# Side-chain replacements in a nanobody designed against NmtR

The target is the bacterial HTH-type transcriptional regulator NmtR.

Target sequence: MATEPGTQGGCAGLLKILADETRLAVVRQLMDGPKHVGDINASLELEQSLLSHHLKVLREAGLVLSRRDGKAVLYSLAPEYRSSLPGEAIDLGCCLISFDDITG

Starting nanobody, numbered sequentially along the chain: DVQLVESGGGLVQAGGSLGLSCAASGTLSNIVKMGWYRQAPGKQREMVATSDILGSTRYADSAKGRFTISRDNAKNTVYLQMNSLKPEDTAVYYCNYLLVGDDGESVHYWGQGTQVTVSS

In silico complex, binder last:
Amino acid sequence: MATEPGTQGGCAGLLKILADETRLAVVRQLMDGPKHVGDINASLELEQSLLSHHLKVLREAGLVLSRRDGKAVLYSLAPEYRSSLPGEAIDLGCCLISFDDITG
Amino acid sequence: DVQLVESGGGLVQAGGSLGLSCAASGTLSNIVKMGWYRQAPGKQREMVATSDILGSTRYADSAKGRFTISRDNAKNTVYLQMNSLKPEDTAVYYCNYLLVGDDGESVHYWGQGTQVTVSS
Repeated sequence: MATEPGTQGGCAGLLKILADETRLAVVRQLMDGPKHVGDINASLELEQSLLSHHLKVLREAGLVLSRRDGKAVLYSLAPEYRSSLPGEAIDLGCCLISFDDITG
Repeated sequence: DVQLVESGGGLVQAGGSLGLSCAASGTLSNIVKMGWYRQAPGKQREMVATSDILGSTRYADSAKGRFTISRDNAKNTVYLQMNSLKPEDTAVYYCNYLLVGDDGESVHYWGQGTQVTVSS
């Protein structure tokens, strides 16, 4: 089936993937650079199978990349989603998700 | 092994149009993203457009409004329709597929490239 006509751009699939507190927390951590699974889980403290499921969802959506690093797996945010703006944000192209506190 | 083959490049007058396609020579599974990149002489390779398996698309600012990425998932083929071409679009265009292997490792496959030349 063909994609949408015109400008070609729905964020809906990516937003559905990120509309999960665990997956969002993972992506936020990866904004600081690549991390091994154990480092990701240090603050999340999830069962390994549950964390593995969330990582699979992110990986299969193309939001994160994985590669082997010895016995461990290294995860990184796919570089096209890193915002060029200062502050903590994910640039999906069609929209920007900011995590900065803007209470000022 | 898998090889990606681009087609559709060539010489075109400014203001004209070209359609590029990229097909895999083999069976691919677990494709999560397909895209087009380009490299002009003396410049770094840059993203032009990407399309993920969820239907989300992304365009470089220089391509927005003029280029359209589309894909045929059944054929594992990605297309780039380029309209209103400018001499600045002259480059070698490469397709890229991002796959996730059975071991969970992310792998990029690149085509050999197809030349697009836009004359004034």

All structures and outcomes below are computational predictions of the binding interface, not measurements.

## Trial 1: S56→K

The starting design serves as the template, meaning the best design so far. Its CDR2 residue S56 hydrogen-bonds to the backbone of target G10 and rests against target L14. Computationally, the binder carrying S56→K binds far less favorably than the template, which is retained. No reliable binding pose emerges, possibly because a long, charged lysine cannot fit where serine does.

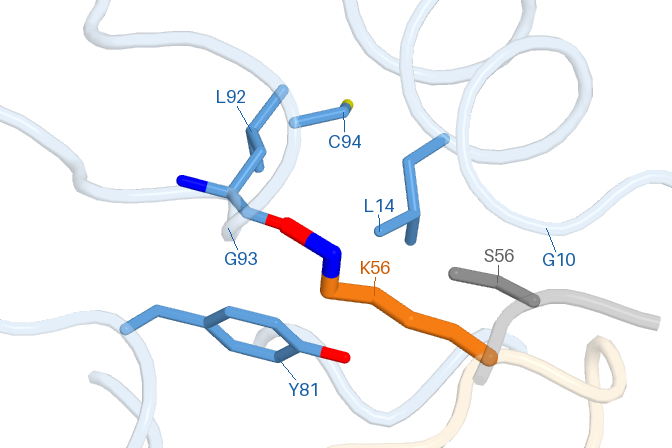
Binder S56→K is shown with the old side chain in gray, the new one in orange, and target G10, L14 and Y81 in blue. The close-ups each come from a single predicted structure, whose polar contacts are dashed; the text goes by what most predictions agree on, which may be fewer bonds.

## Trial 2: K33→R

In CDR1, K33 forms a salt bridge with target E80 and a hydrogen bond with target Y81. K33→R produces essentially unaltered predicted binding, so lysine stays. Arginine keeps the salt bridge and bonds to the backbone of target G62 instead of Y81, while binder S56 loses its bond to target G10. The preserved charge pair may be what matters most.

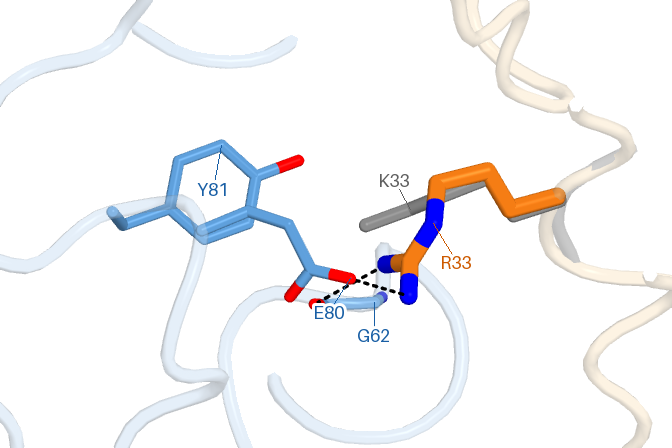
Binder K33→R is shown with target G62, E80 and Y81.

## Trial 3: T57→Y

T57 of CDR2 hydrogen-bonds to the backbone of target Q8 and G9. The prediction classes T57→Y as affinity-enhancing, and the variant becomes the template. Y57 lies against target G9, and their backbones share a hydrogen bond. Glycine leaves the main chain exposed, which probably suits a flat aromatic ring.

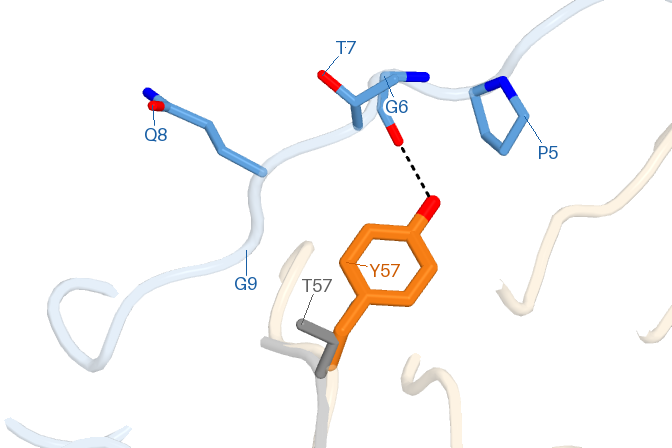
Binder T57→Y is shown beside target P5 through G9.

## Trial 4: D52→N

D52 of CDR2 only grazes target L14, A61 and Y81. D52→N is predicted to render the binder more potent at binding the target, and it is carried forward.

N52 hydrogen-bonds to the backbone of target A61. Elsewhere, binder E105 gains packing and a hydrogen bond with target R68, while binder K33 loses its bond to target Y81. A likely explanation is that asparagine, unlike the similarly sized aspartate, can donate a hydrogen bond to a backbone carbonyl and has no charge to bury.

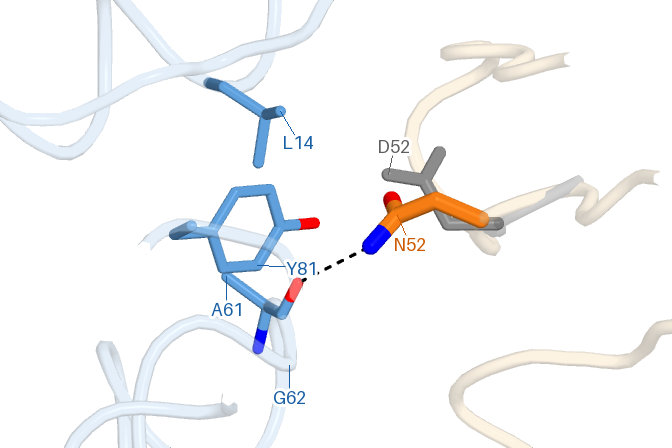
Binder D52→N is shown with target L14, A61, G62 and Y81.

## Trial 5: G55→T

G55 of CDR2 makes marginal contact with target G9 and G10. In silico, the G55→T variant's affinity declines sharply, and the template stands. T55 merely brushes target E4, and hydrogen bonds disappear between binder N52 and target A61 and between binder Y59 and target Q8. Glycine may permit a loop shape that larger residues disturb.

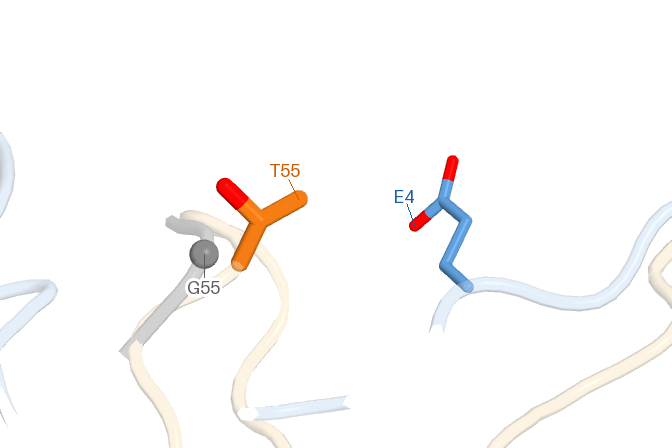
Binder G55→T is shown with target E4.

## Trial 6: G55→L and S106→F

G55 of CDR2 sits just within reach of target G9 and G10. S106 of CDR3 contacts target L65 and bonds to the backbone of target S66 through both its main chain and its hydroxyl. Computationally, the binder carrying G55→L and S106→F compares very unfavorably with the template, and neither is kept. It cannot be placed reliably on the target. Added bulk at either site could be responsible.

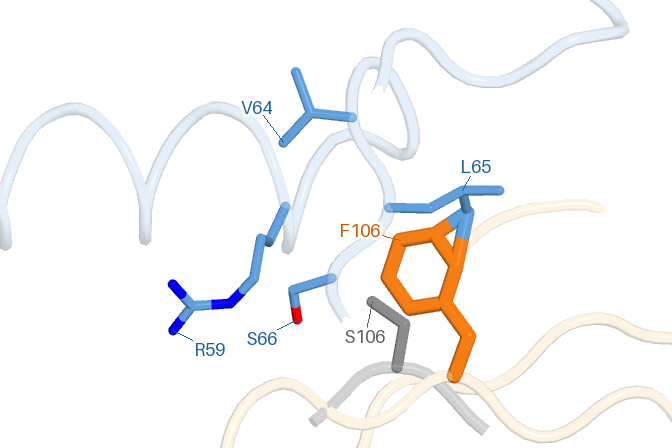
Binder S106→F is shown with target R59, V64, L65 and S66.

## Trial 7: K33→Y and S106→E

Binder K33 pairs with target E80, and binder S106 engages target L65 and S66. Together, K33→Y and S106→E produce much weaker predicted binding, leaving the template unchanged. The pose is too uncertain for contacts to be assigned. The pair removes both a salt-bridging charge and a small hydrogen-bonding side chain, and their effects cannot be separated.

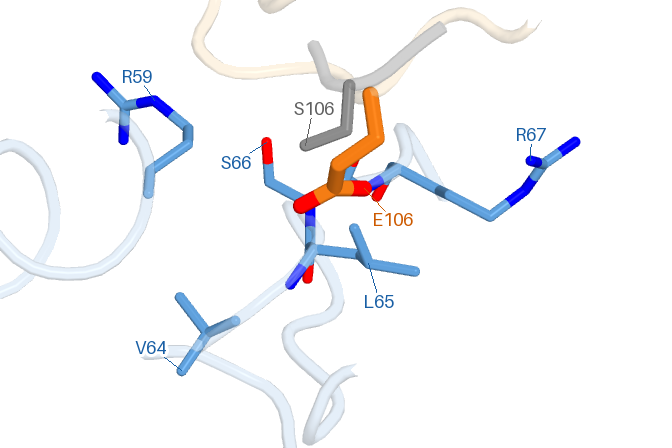
Binder S106→E, overlaid on the earlier design's pose, is shown with target R59 and V64 through R67.

## Trial 8: I53→H and L54→M

In CDR2, I53 lightly touches target E60, while L54 nestles against target G13, I17 and A61. The computed verdict on I53→H with L54→M is affinity-reducing, and both are dropped. H53 bonds to the backbone of target E60 and M54 keeps leucine's partners, but binder N52 loses its bond to target A61. That loss may outweigh the gain, although neither replacement can be singled out.

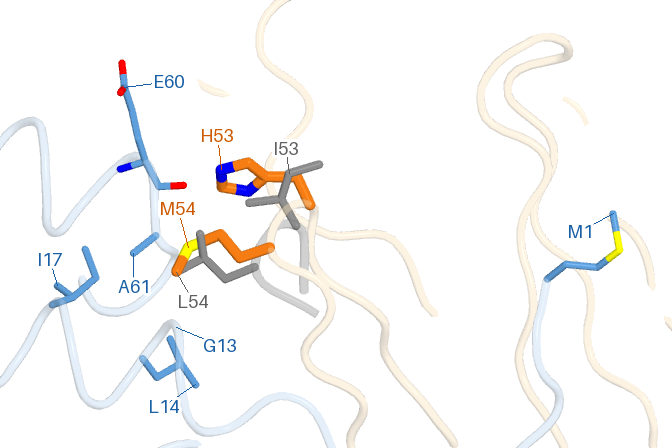
Binder I53→H and L54→M are shown with target G13, I17, E60 and A61.

## Trial 9: S106→A

Binder S106 lies against target L65, with its hydroxyl and main chain bonded to the backbone of target S66. S106→A is expected to render the binder far less potent at binding, so serine remains. No dependable pose is found. Because alanine lacks only the hydroxyl, that group's hydrogen bond appears important, and its absence may also contribute in trials 6 and 7.

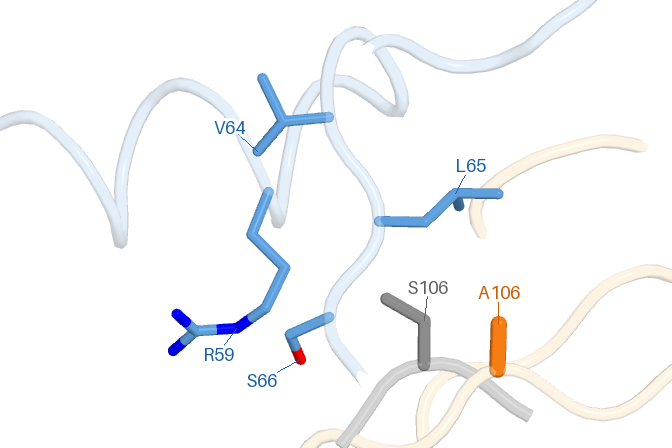
Binder S106→A is shown with target R59, V64, L65 and S66.

## Trial 10: I53→L and Y59→L

Binder I53 skims target E60. Y59, also in CDR2, contacts target T7 and bonds through its own backbone to target Q8. In silico, affinity with I53→L and Y59→L falls far below that of the template, which is retained.

Neither leucine holds a lasting contact, and the pose shifts. Binder Y57 and E105 lose their hydrogen bonds to target G9 and R68, respectively. The disturbance thus seems to spread from CDR2 to CDR3, though either replacement could start it.

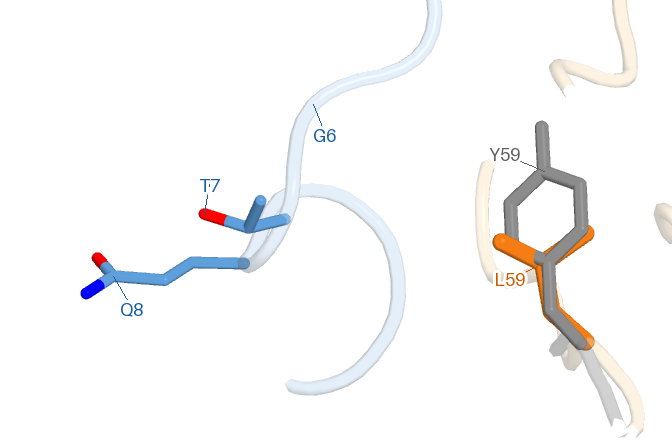
Binder Y59→L is shown with target G6, T7 and Q8.

## Trial 11: I53→P

Binder I53 has only a glancing contact with target E60. Computationally, the binder carrying I53→P binds less favorably than the template and is set aside. P53 has no stable partner, and contact with target L14 passes from binder S56 to L54. Binder Y57 and Y59 lose their hydrogen bonds to target G9 and Q8. Proline's constrained backbone probably reshapes CDR2.

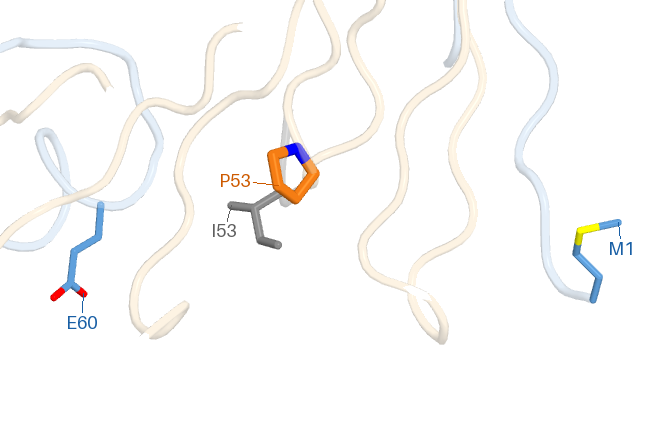
Binder I53→P is shown with target M1 and E60.

## Trial 12: Y57→T

In the current template, Y57 contacts target T3 and shares a backbone hydrogen bond with target G9. The reversion Y57→T produces weaker modelled binding, so tyrosine stays. Threonine keeps the backbone bond but not the packing. Binder N52 also loses its bond to target A61, and binder E105 its packing with target R68. This suggests that tyrosine's advantage comes from its ring.

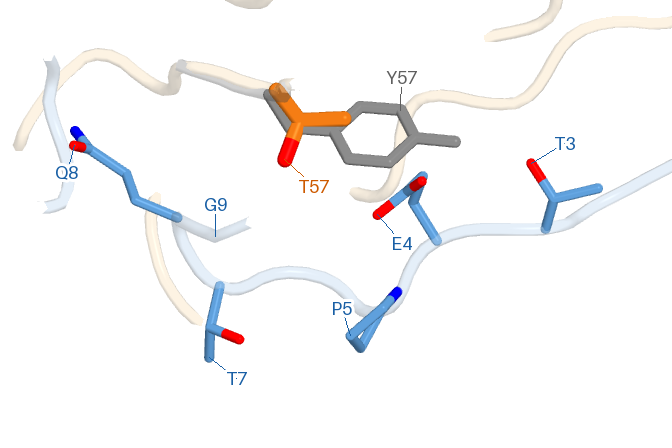
Binder Y57→T is shown with target T3, T7, Q8 and G9.

## Trial 13: L54→A

Binder L54 covers a helical surface formed by target G13, I17 and A61. L54→A is predicted to be affinity-reducing and is not adopted. Alanine touches target G13 and L14 but no longer reaches I17 or A61, so it is probably too short to span this nonpolar patch.

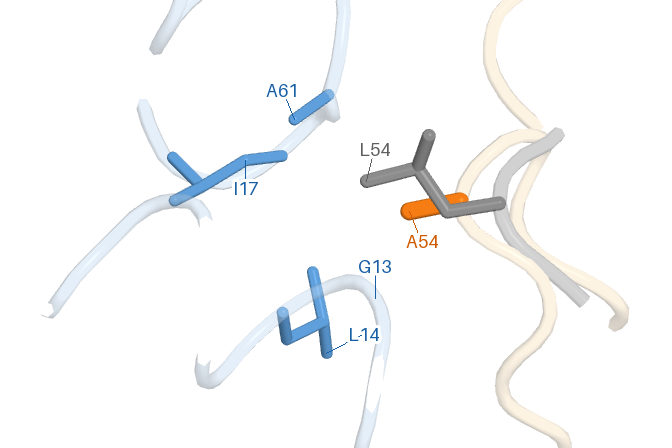
Binder L54→A is shown with target G13, L14, I17 and A61.

## Trial 14: Y57→L

Binder Y57 rests on target T3 and pairs with the backbone of target G9. By prediction, Y57→L renders the binder less potent at binding, and the template is kept.

L57 contacts target G6 instead, and binder S56 gains packing with target G10. However, binder N52, Y59 and E105 lose hydrogen bonds to target A61, Q8 and R68, respectively. Hydrophobicity alone apparently cannot substitute for tyrosine's flat ring.

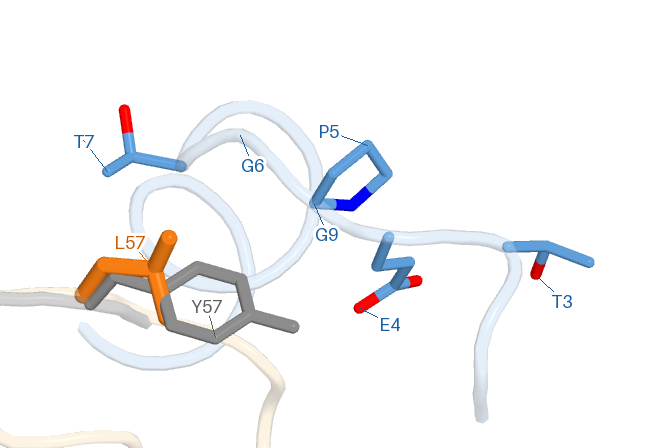
Binder Y57→L is shown with target T3 through T7 and G9.

## Trial 15: N52→F

Binder N52 hydrogen-bonds to the backbone of target A61. In silico, the N52→F variant's affinity drops steeply, so asparagine is retained. The variant has no trustworthy pose. A phenyl ring cannot supply the amide's hydrogen bond and probably crowds the site.

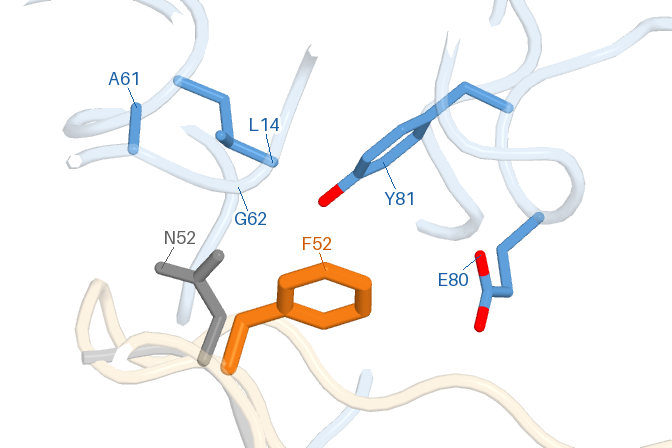
Binder N52→F is shown with target L14, A61, G62, E80 and Y81.

## Trial 16: E105→V and H108→F

In CDR3, E105 lies against target R67 and R68 and bonds to the latter's backbone, while H108 scarcely reaches target L65. Computationally, the binder carrying E105→V and H108→F binds more favorably than the template and replaces it.

V105 retains only the contact with target R67, and F108 settles against target L65. In CDR2, S56 gains a main-chain hydrogen bond with target G10, and Y57 gains packing with target G9. Better nonpolar contact along the target strand is a plausible reason, but neither replacement is tested alone.

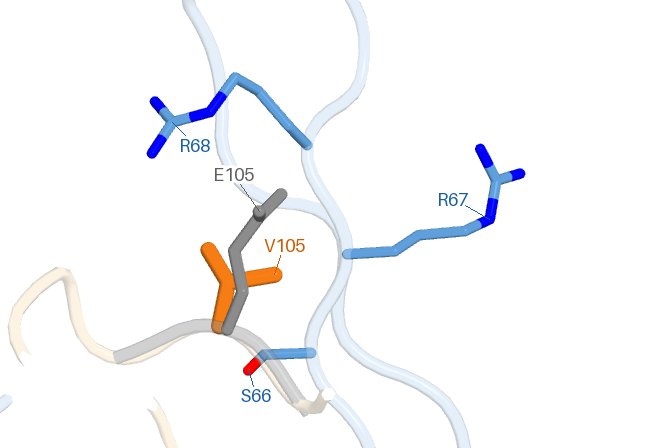
Binder E105→V is shown with target S66, R67 and R68.

## Trial 17: L28→I

L28 of CDR1 has no persistent contact with the target. L28→I produces about the same predicted binding, and the template keeps leucine. I28 likewise stays off the interface, which probably explains the result, although binder framework residue K64 loses its contact with target G6.

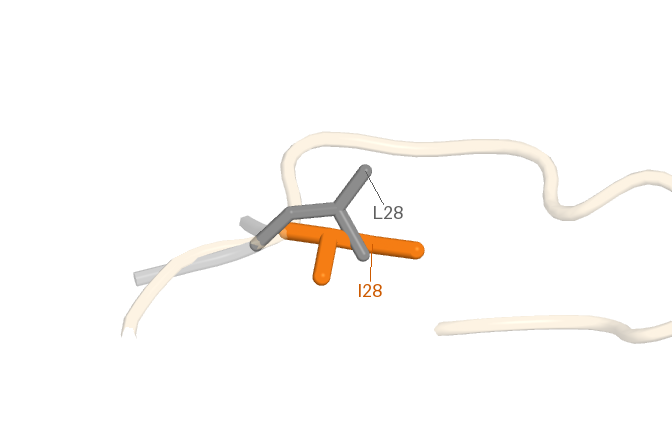
Binder L28→I is shown, with no target residue near enough to draw.

## The design carrying D52→N, T57→Y, E105→V and H108→F

The best design overall is the template from trial 16. It is predicted to bind far better than the starting nanobody, and its interface is modelled with confidence.

Final sequence: DVQLVESGGGLVQAGGSLGLSCAASGTLSNIVKMGWYRQAPGKQREMVATSNILGSYRYADSAKGRFTISRDNAKNTVYLQMNSLKPEDTAVYYCNYLLVGDDGVSVFYWGQGTQVTVSS

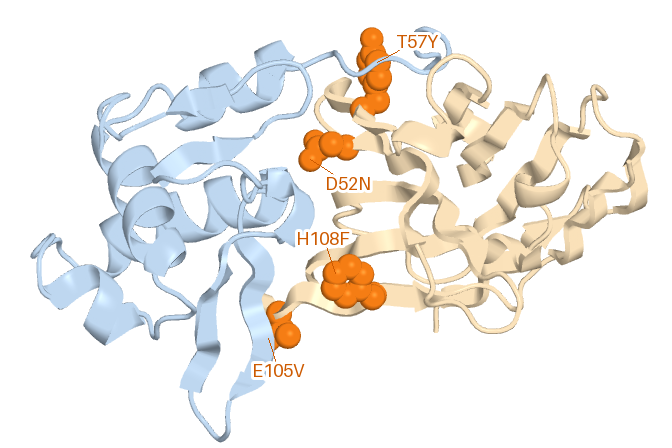
The final complex is shown with the target in pale blue, the binder in pale orange, and the side chains from D52→N, T57→Y, E105→V and H108→F as orange spheres.

## What the predictions favor against NmtR

The predictions favor a binder that hydrogen-bonds to exposed target backbone through compact polar side chains. The clearest cases are binder S106, facing target S66, and binder N52, facing target A61.

Around these bonds, they favor well-fitted packing: tyrosine at binder position 57 along the target's glycine-rich N-terminal stretch, and leucine at 54 across target G13, I17 and A61. Binder V105 and F108 are favored as a pair, against target R67 and L65.

A positive charge at binder position 33 complements target E80, with lysine and arginine performing alike. Binder R58 forms a salt bridge with target D91, and binder V32, L98 and V100 contact target E60, L65 and R59, respectively, but these positions are untested.

On the binder, the predictions argue against removing the S106 hydroxyl, placing aspartate or phenylalanine at 52, shortening L54, or exchanging Y57 for threonine or leucine. They also favor preserving the shape of CDR2, even where it hardly meets the target: keep glycine at 55, and avoid proline at 53 and lysine at 56.